User: How does a binder cover a mostly helical surface where greasy leucines lie among charged glutamates, burying the former without stranding the latter? The target is a CopY/TcrY family copper transport repressor from Fructobacillus, and all mutations are in a 63-residue minibinder.

Target: MNITDTEQAIMRIIWTKKQATGREIITEAQLSHDWSSSTIKTLIRRLTDKGMITVDKSKSVFTYLPAVSENDATDDQAKRLFESVCDAYKGTLLTELIQSEPLSQSDIVKMQEILANRAKTAPKQVDCHCLHEDMDEACAMHAH

Starting binder: GRPLMILAHAEVLLELTLLFAEHRYRQRLRAGEDPGAARRRYRRRLDEIQRRYERDVREIRAR

Predicted complex (target, then binder):
Amino acid sequence: MNITDTEQAIMRIIWTKKQATGREIITEAQLSHDWSSSTIKTLIRRLTDKGMITVDKSKSVFTYLPAVSENDATDDQAKRLFESVCDAYKGTLLTELIQSEPLSQSDIVKMQEILANRAKTAPKQVDCHCLHEDMDEACAMHAH
Amino acid sequence: GRPLMILAHAEVLLELTLLFAEHRYRQRLRAGEDPGAARRRYRRRLDEIQRRYERDVREIRAR
Repeated sequence: MNITDTEQAIMRIIWTKKQATGREIITEAQLSHDWSSSTIKTLIRRLTDKGMITVDKSKSVFTYLPAVSENDATDDQAKRLFESVCDAYKGTLLTELIQSEPLSQSDIVKMQEILANRAKTAPKQVDCHCLHEDMDEACAMHAH
Repeated sequence: GRPLMILAHAEVLLELTLLFAEHRYRQRLRAGEDPGAARRRYRRRLDEIQRRYERDVREIRAR
């Protein structure tokens, strides 16, 4: 699911509170943003339409709940960013992430096992599958 | 030979590491870490991310 930066700010409020009324969302959002109540109500409606939140109407005041967990939303966004990279570069990208991100000893052991198995059948090179006929710099470098 | 990083790849790496840094910051706050300490950790990580991005861009443009 693709949401805007302003929609993300609303989701952070709901994830933090676990559930919130419209008034609670408006009050919290206006602590750090110069947004009107009508703007915030529009963002809430867009998030509902996108399936990111649900509305509990069983009480006199509507309560909004997350339909997607923060972890799942983060995982989805990371997957979309990773998928936007040319296949030939994904190995380099993963190497950079492994060097810079926190990893436990057990994470590293698990990665070593996966890589040892993959090495048995890995190709010498991964082809670049650029989406546009116009060449980008990465595609040109692979021809070298 | 290893494929060379281009600006588009450096930007994806930047966005991924920013996403992860913010997520860890929010998780630390939810876990009850002192907000000042959590903010200082987050800021240090952002500085590391920015320095790597600037280095990557310089290397790309020097070609």

Model: Each design is compared with the parent sequence, the best so far, and only improvements carry forward. All structures and outcomes here are computed rather than measured, so real binding may differ.

User: Imagine changing isoleucine 6 to asparagine and arginine 63 to glutamine. How does affinity compare?

Model: Predicted affinity is comparable, so neither is kept. In the binder's opening loop, Asn6 retains isoleucine's contact with target Ala138 and adds hydrogen bonds to the target backbone, while binder Pro3 loses target His142. Position 63 has no steady contact either way.

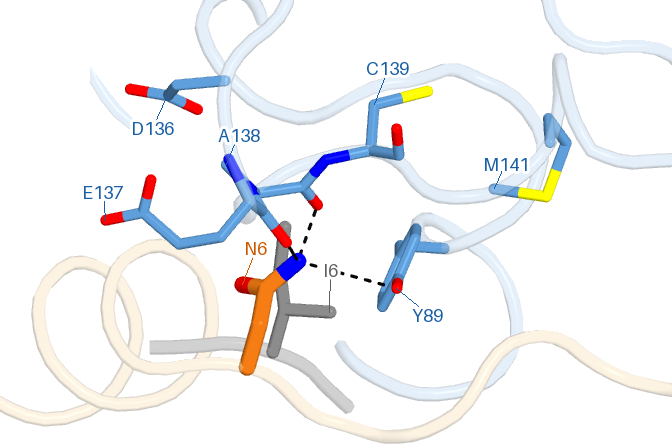
Isoleucine 6 (gray) to asparagine (orange), with target residues including Glu137 and Ala138 in blue. Only one of the repeated predictions is pictured each time, with dashes for its possible hydrogen bonds; the description keeps to bonds found in a majority of the models.

User: What does isoleucine 6 to asparagine do when paired with glutamate 22 to threonine?

Model: The pair raises predicted affinity and carries forward. Asn6 still rests on target Ala138. In the first helix, Glu22's salt bridge to target Arg12 gives way to a glancing threonine contact. The previous design hints that Thr22 matters, but the contacts don't explain the gain.

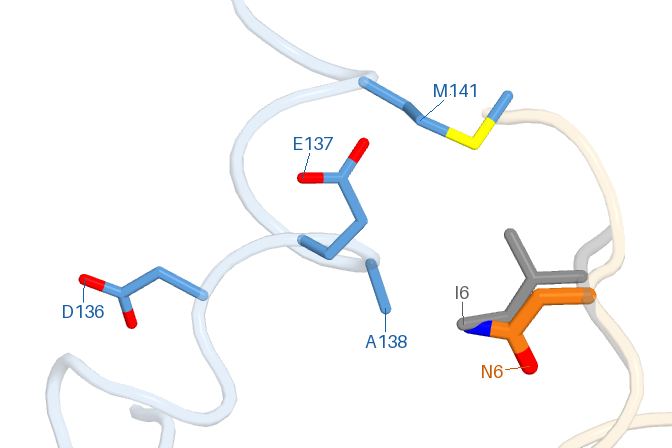
Isoleucine 6 to asparagine, near target Glu137, Ala138 and Met141.

User: State how leucine 4 to valine with histidine 9 to phenylalanine alters the interaction.

Model: The modelled interaction is about as strong, so the parent sequence stays. In the first helix, Phe9 keeps histidine's contact with target Tyr89 and adds target Thr92, Leu93 and Met141. In the loop, Val4 loses a backbone hydrogen bond to Tyr89 and only grazes Met141. Gains and losses may cancel.

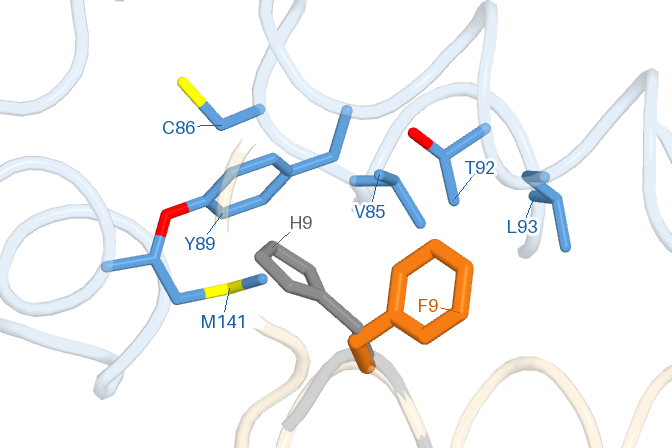
Histidine 9 to phenylalanine, near target Tyr89, Thr92, Leu93 and Met141.

User: Say whether arginine 63 to glutamine alone raises binding.

Model: It doesn't; predicted binding is flat, and the mutation is dropped. The binder's terminal arginine only brushes target Met141, so glutamine has little contact to lose.

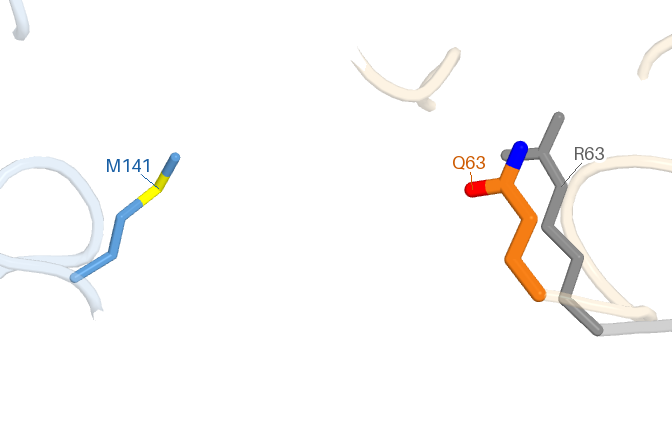
Arginine 63 to glutamine, near target Met141.

User: What is your best estimate for arginine 2 to proline?

Model: It strengthens binding, by this prediction, and joins the parent sequence. Arg2 has no steady partner, whereas Pro2 lightly touches target Ala88 and Thr92, and binder Pro3 now settles against Ala88. Proline restricts backbone motion, which may hold the loop in a useful shape.

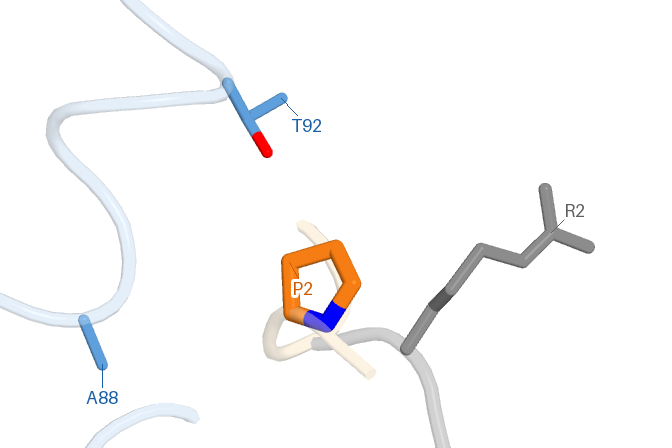
Arginine 2 to proline, near target Ala88 and Thr92.

User: Imagine a design differing only by leucine 4 to glycine. How does it compare?

Model: Its predicted affinity is lower, so Leu4 stays. Neither residue contacts the target steadily here, but binder Pro3 loses target Tyr89. Glycine's flexibility may loosen the loop.

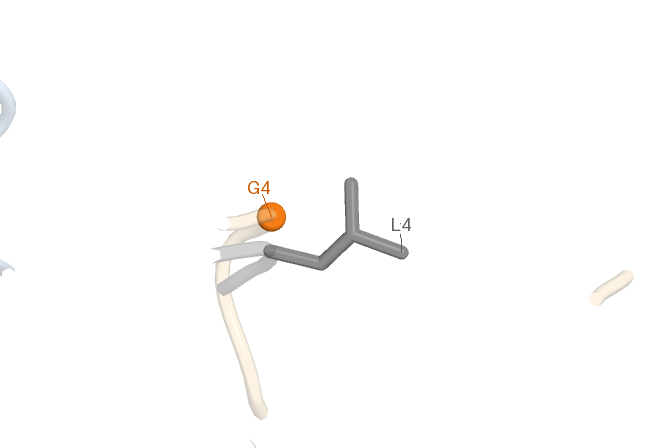
Leucine 4 to glycine, with no target residue close enough to draw.

User: What do glutamate 15 to phenylalanine and leucine 16 to phenylalanine do to affinity?

Model: They sharply reduce predicted affinity and are discarded. In the parent's first helix, Glu15 lies against target Leu81, and Leu16 nestles among target Ala78, Leu81 and Leu93. Two rings may overcrowd this patch, but the mutant cannot be placed reliably, so its contacts are unknown.

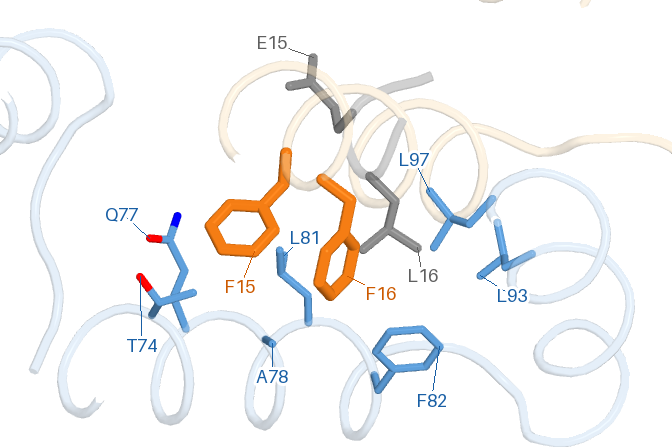
Glutamate 15 and leucine 16 to phenylalanine, near target Ala78, Leu81 and Leu93.

User: How does histidine 9 to glutamine alter the interaction?

Model: The predicted interaction is diminished, so His9 remains. Both residues touch target Tyr89, and contacts gained elsewhere don't compensate. Since phenylalanine is tolerated in the earlier pair, a flat ring may suit that tyrosine better than a flexible amide.

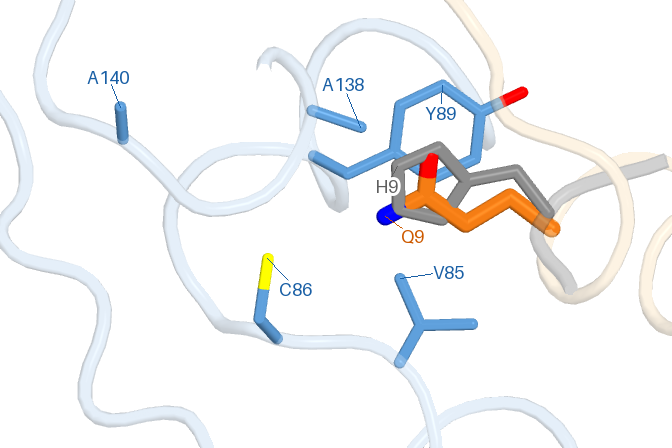
Histidine 9 to glutamine, near target Val85 and Tyr89.

User: Does phenylalanine 20 to tyrosine raise binding?

Model: It doesn't; it lowers predicted binding and is dropped. Phe20, in the first helix, sits against target Ala78 and Glu101. Tyrosine keeps Ala78, exchanges Glu101 for target Thr74 and hydrogen bonds to target Asp75. That bond may not repay repositioning the ring and stripping water from its hydroxyl.

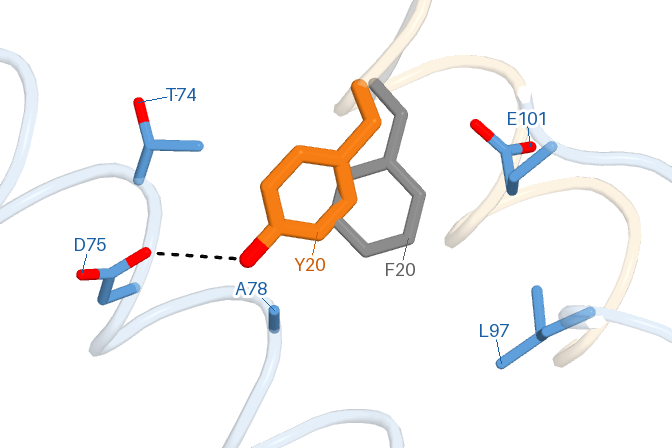
Phenylalanine 20 to tyrosine, near target Thr74, Asp75, Ala78 and Glu101.

User: Would you estimate that leucine 4 to lysine with arginine 24 to leucine strengthens, weakens or preserves binding?

Model: It greatly weakens predicted binding, and neither is kept. Arg24, in the first helix, forms a salt bridge with target Glu101 and touches target Pro102; leucine does neither. Lys4 merely skims target Met141. The lost bridge is a plausible cause, though this pair doesn't isolate it.

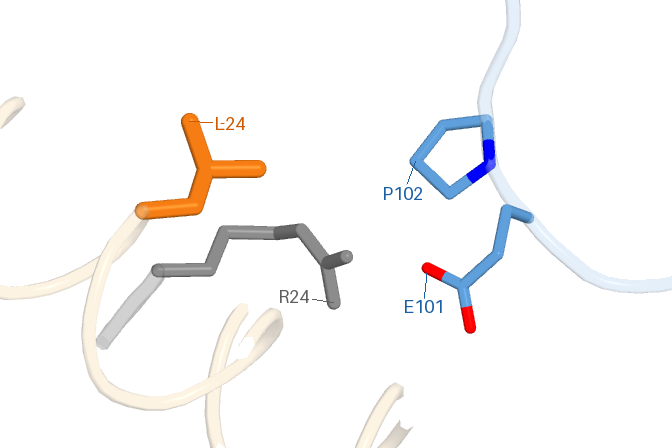
Arginine 24 to leucine, near target Glu101 and Pro102.

User: Suppose the only mutation is arginine 43 to lysine. How does affinity compare?

Model: Expected affinity is roughly unchanged, and the parent sequence stands. This second-helix position keeps its positive charge, and neither side chain steadily engages the target.

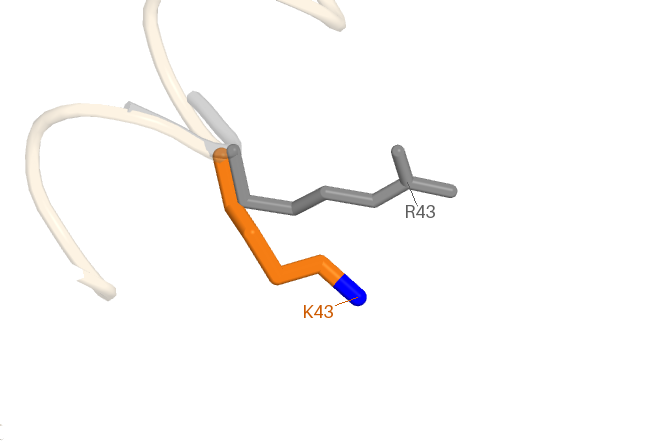
Arginine 43 to lysine, with no target residue close enough to draw.

User: What does phenylalanine 20 to arginine do to affinity?

Model: It reduces predicted affinity severely, so Phe20 stays. Arg20 gives up target Ala78, forms a salt bridge with target Glu101 and hydrogen bonds to target Pro102's backbone. Meanwhile, binder Arg24 loses its own bridge to Glu101, and binder His23 loses target Glu70. The new arginine appears to displace an existing partner while sacrificing nonpolar packing.

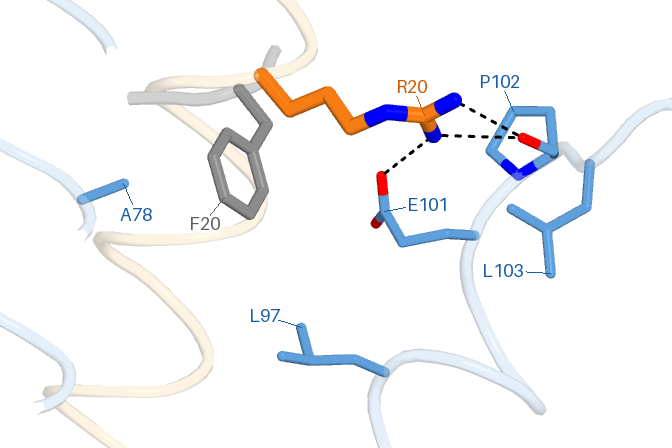
Phenylalanine 20 to arginine, near target Ala78, Glu101 and Pro102.

User: State how glutamate 15 to glutamine alters the interaction.

Model: The modelled interaction is enhanced, and Gln15 carries forward. Both residues lie against target Leu81, so contacts alone don't explain it. A similarly sized, uncharged side chain may be easier to accommodate beside leucine on an acidic target.

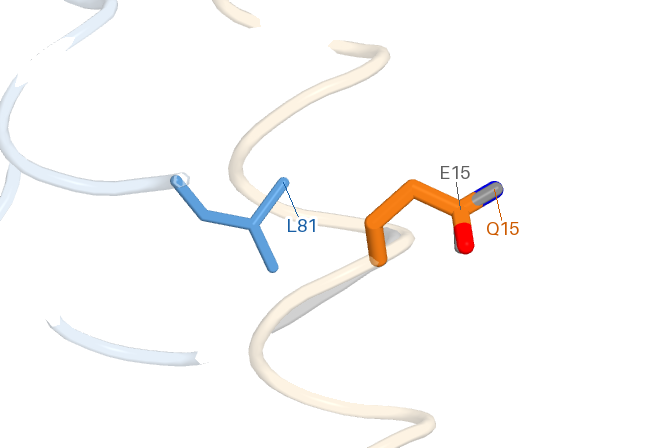
Glutamate 15 to glutamine, beside target Leu81.

User: Say whether glutamine 27 to arginine with arginine 45 to glutamate raises binding.

Model: It doesn't; predicted binding falls, and both are dropped. The first helix loses Gln27's hydrogen bond to target Asn71. The second loses salt bridges from Arg45 to target Glu101 and from Arg52 to target Glu96. Binder Glu45 may also repel Glu101, but the mutations' effects cannot be separated.

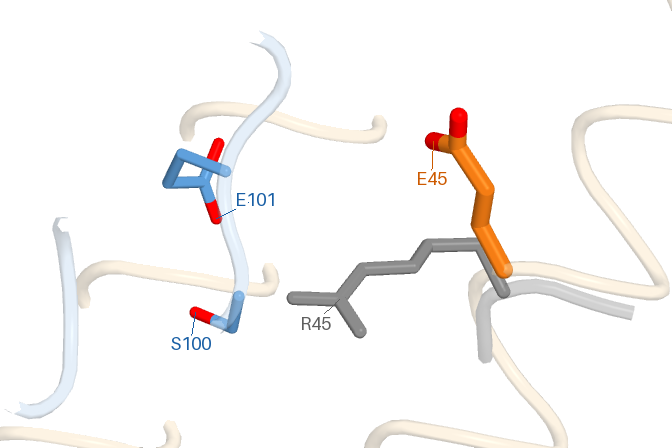
Arginine 45 to glutamate, near target Ser100 and Glu101.

User: What is your estimate for methionine 5 to leucine with asparagine 6 to threonine?

Model: They weaken binding, by this prediction, and aren't kept. Leu5 retains methionine's contact with target Tyr89, while Thr6 keeps asparagine's contact with target Glu137 and adds target Ala138. However, binder Pro3 leaves target Ala88, suggesting that one or both branched replacements disturb the loop.

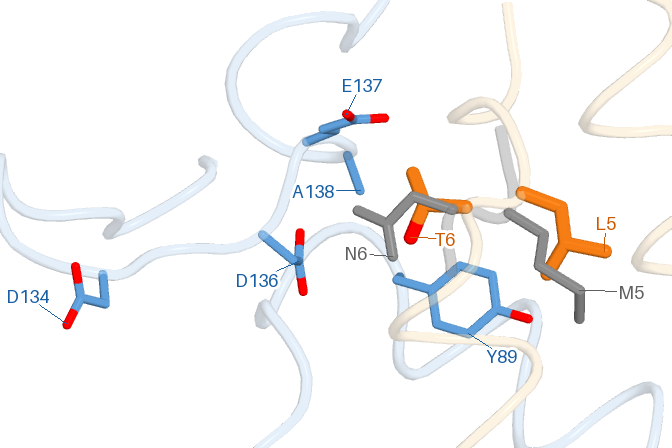
Methionine 5 to leucine and asparagine 6 to threonine, near target Tyr89, Glu137 and Ala138.

User: Imagine changing just valine 12 to threonine. How does affinity compare?

Model: Predicted affinity is lower, so Val12 remains. Both side chains reach from the first helix to target Leu81 and Val85. Threonine has nearly valine's shape but replaces a methyl with a hydroxyl, probably a poor match for these greasy neighbors.

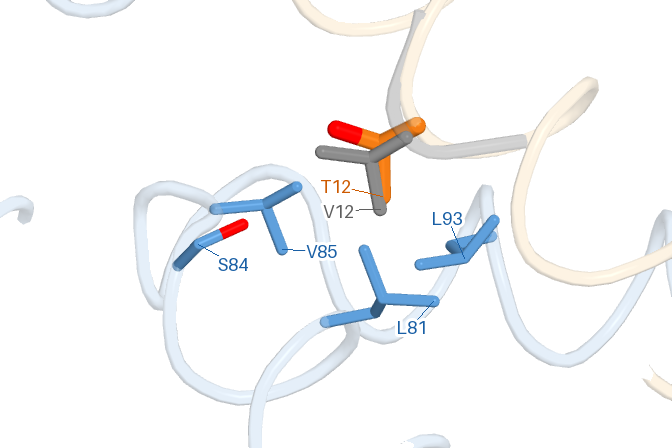
Valine 12 to threonine, near target Leu81 and Val85.

User: What do asparagine 6 to glutamine and leucine 7 to phenylalanine do to affinity?

Model: They reduce computed affinity and are discarded. Gln6 loses target Glu137, while position 7, starting the first helix, has no steady contact either way. The binder shifts, its Pro3 leaving target Ala88 and Tyr89 and its Met5 leaving Tyr89. That disruption may explain the loss.

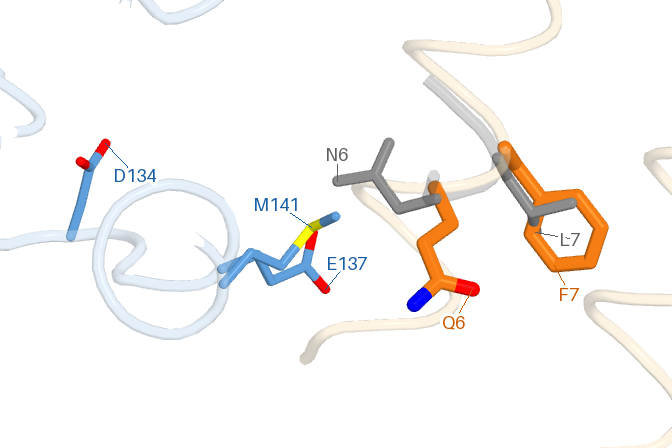
Asparagine 6 to glutamine and leucine 7 to phenylalanine, near target Asp134, Glu137 and Met141.

User: How does glycine 1 to asparagine alter the interaction?

Model: It leaves predicted binding essentially unaltered and isn't adopted. The binder's tip simply trades a faint contact with target His144 for one with target His142.

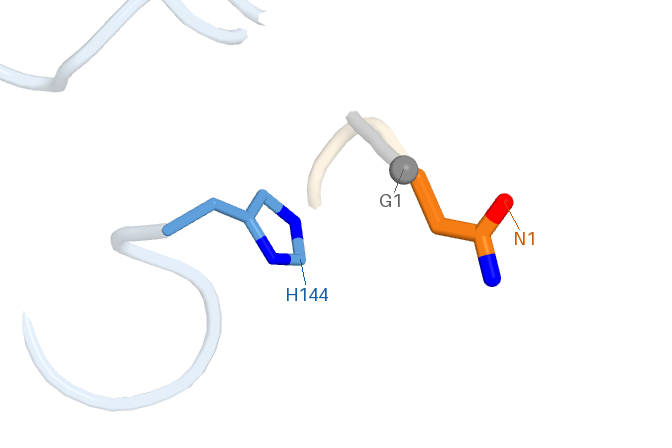
Glycine 1 to asparagine, near target His144.

User: Which design is best overall?

Model: It combines arginine 2 to proline, isoleucine 6 to asparagine, glutamate 15 to glutamine and glutamate 22 to threonine. It is predicted to bind far better than the start, with a confidently modelled interface.

Final binder: GPPLMNLAHAEVLLQLTLLFATHRYRQRLRAGEDPGAARRRYRRRLDEIQRRYERDVREIRAR

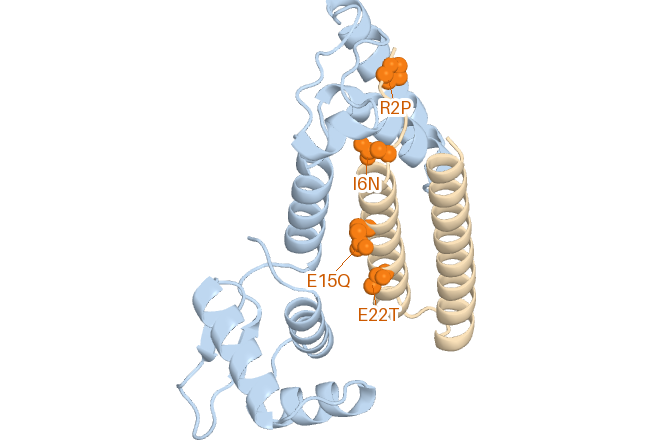
The final complex, with the target pale blue, the binder pale orange and side chains differing from the start as orange spheres.

User: What does this target want from a binder?

Model: The predictions favor a nonpolar helical face, with binder Val12, Leu13, Leu16, Leu19 and Phe20 covering the patch around target Ala78, Leu81, Val85 and Leu93, and neutral Gln15 alongside. Near target Tyr89, they favor a ring at binder position 9 and an apparently restrained loop containing Pro2, Pro3 and Met5.

Positive charges meet the acidic rim: binder Arg24 and Arg45 pair with target Glu101, binder Arg52 with target Glu96, and binder Arg26 and Arg30 with target Glu70. Binder His23 and Gln27 hydrogen bond to target Asn71. Several of these roles rest on modelled contacts alone, and binder Asn6 and Thr22 are favored as a pair.

The predictions argue against glycine at binder position 4, hydroxyls at 12 or 20, paired aromatic rings at 15 and 16, a competing arginine at 20, and combinations that remove the salt bridges to target Glu101.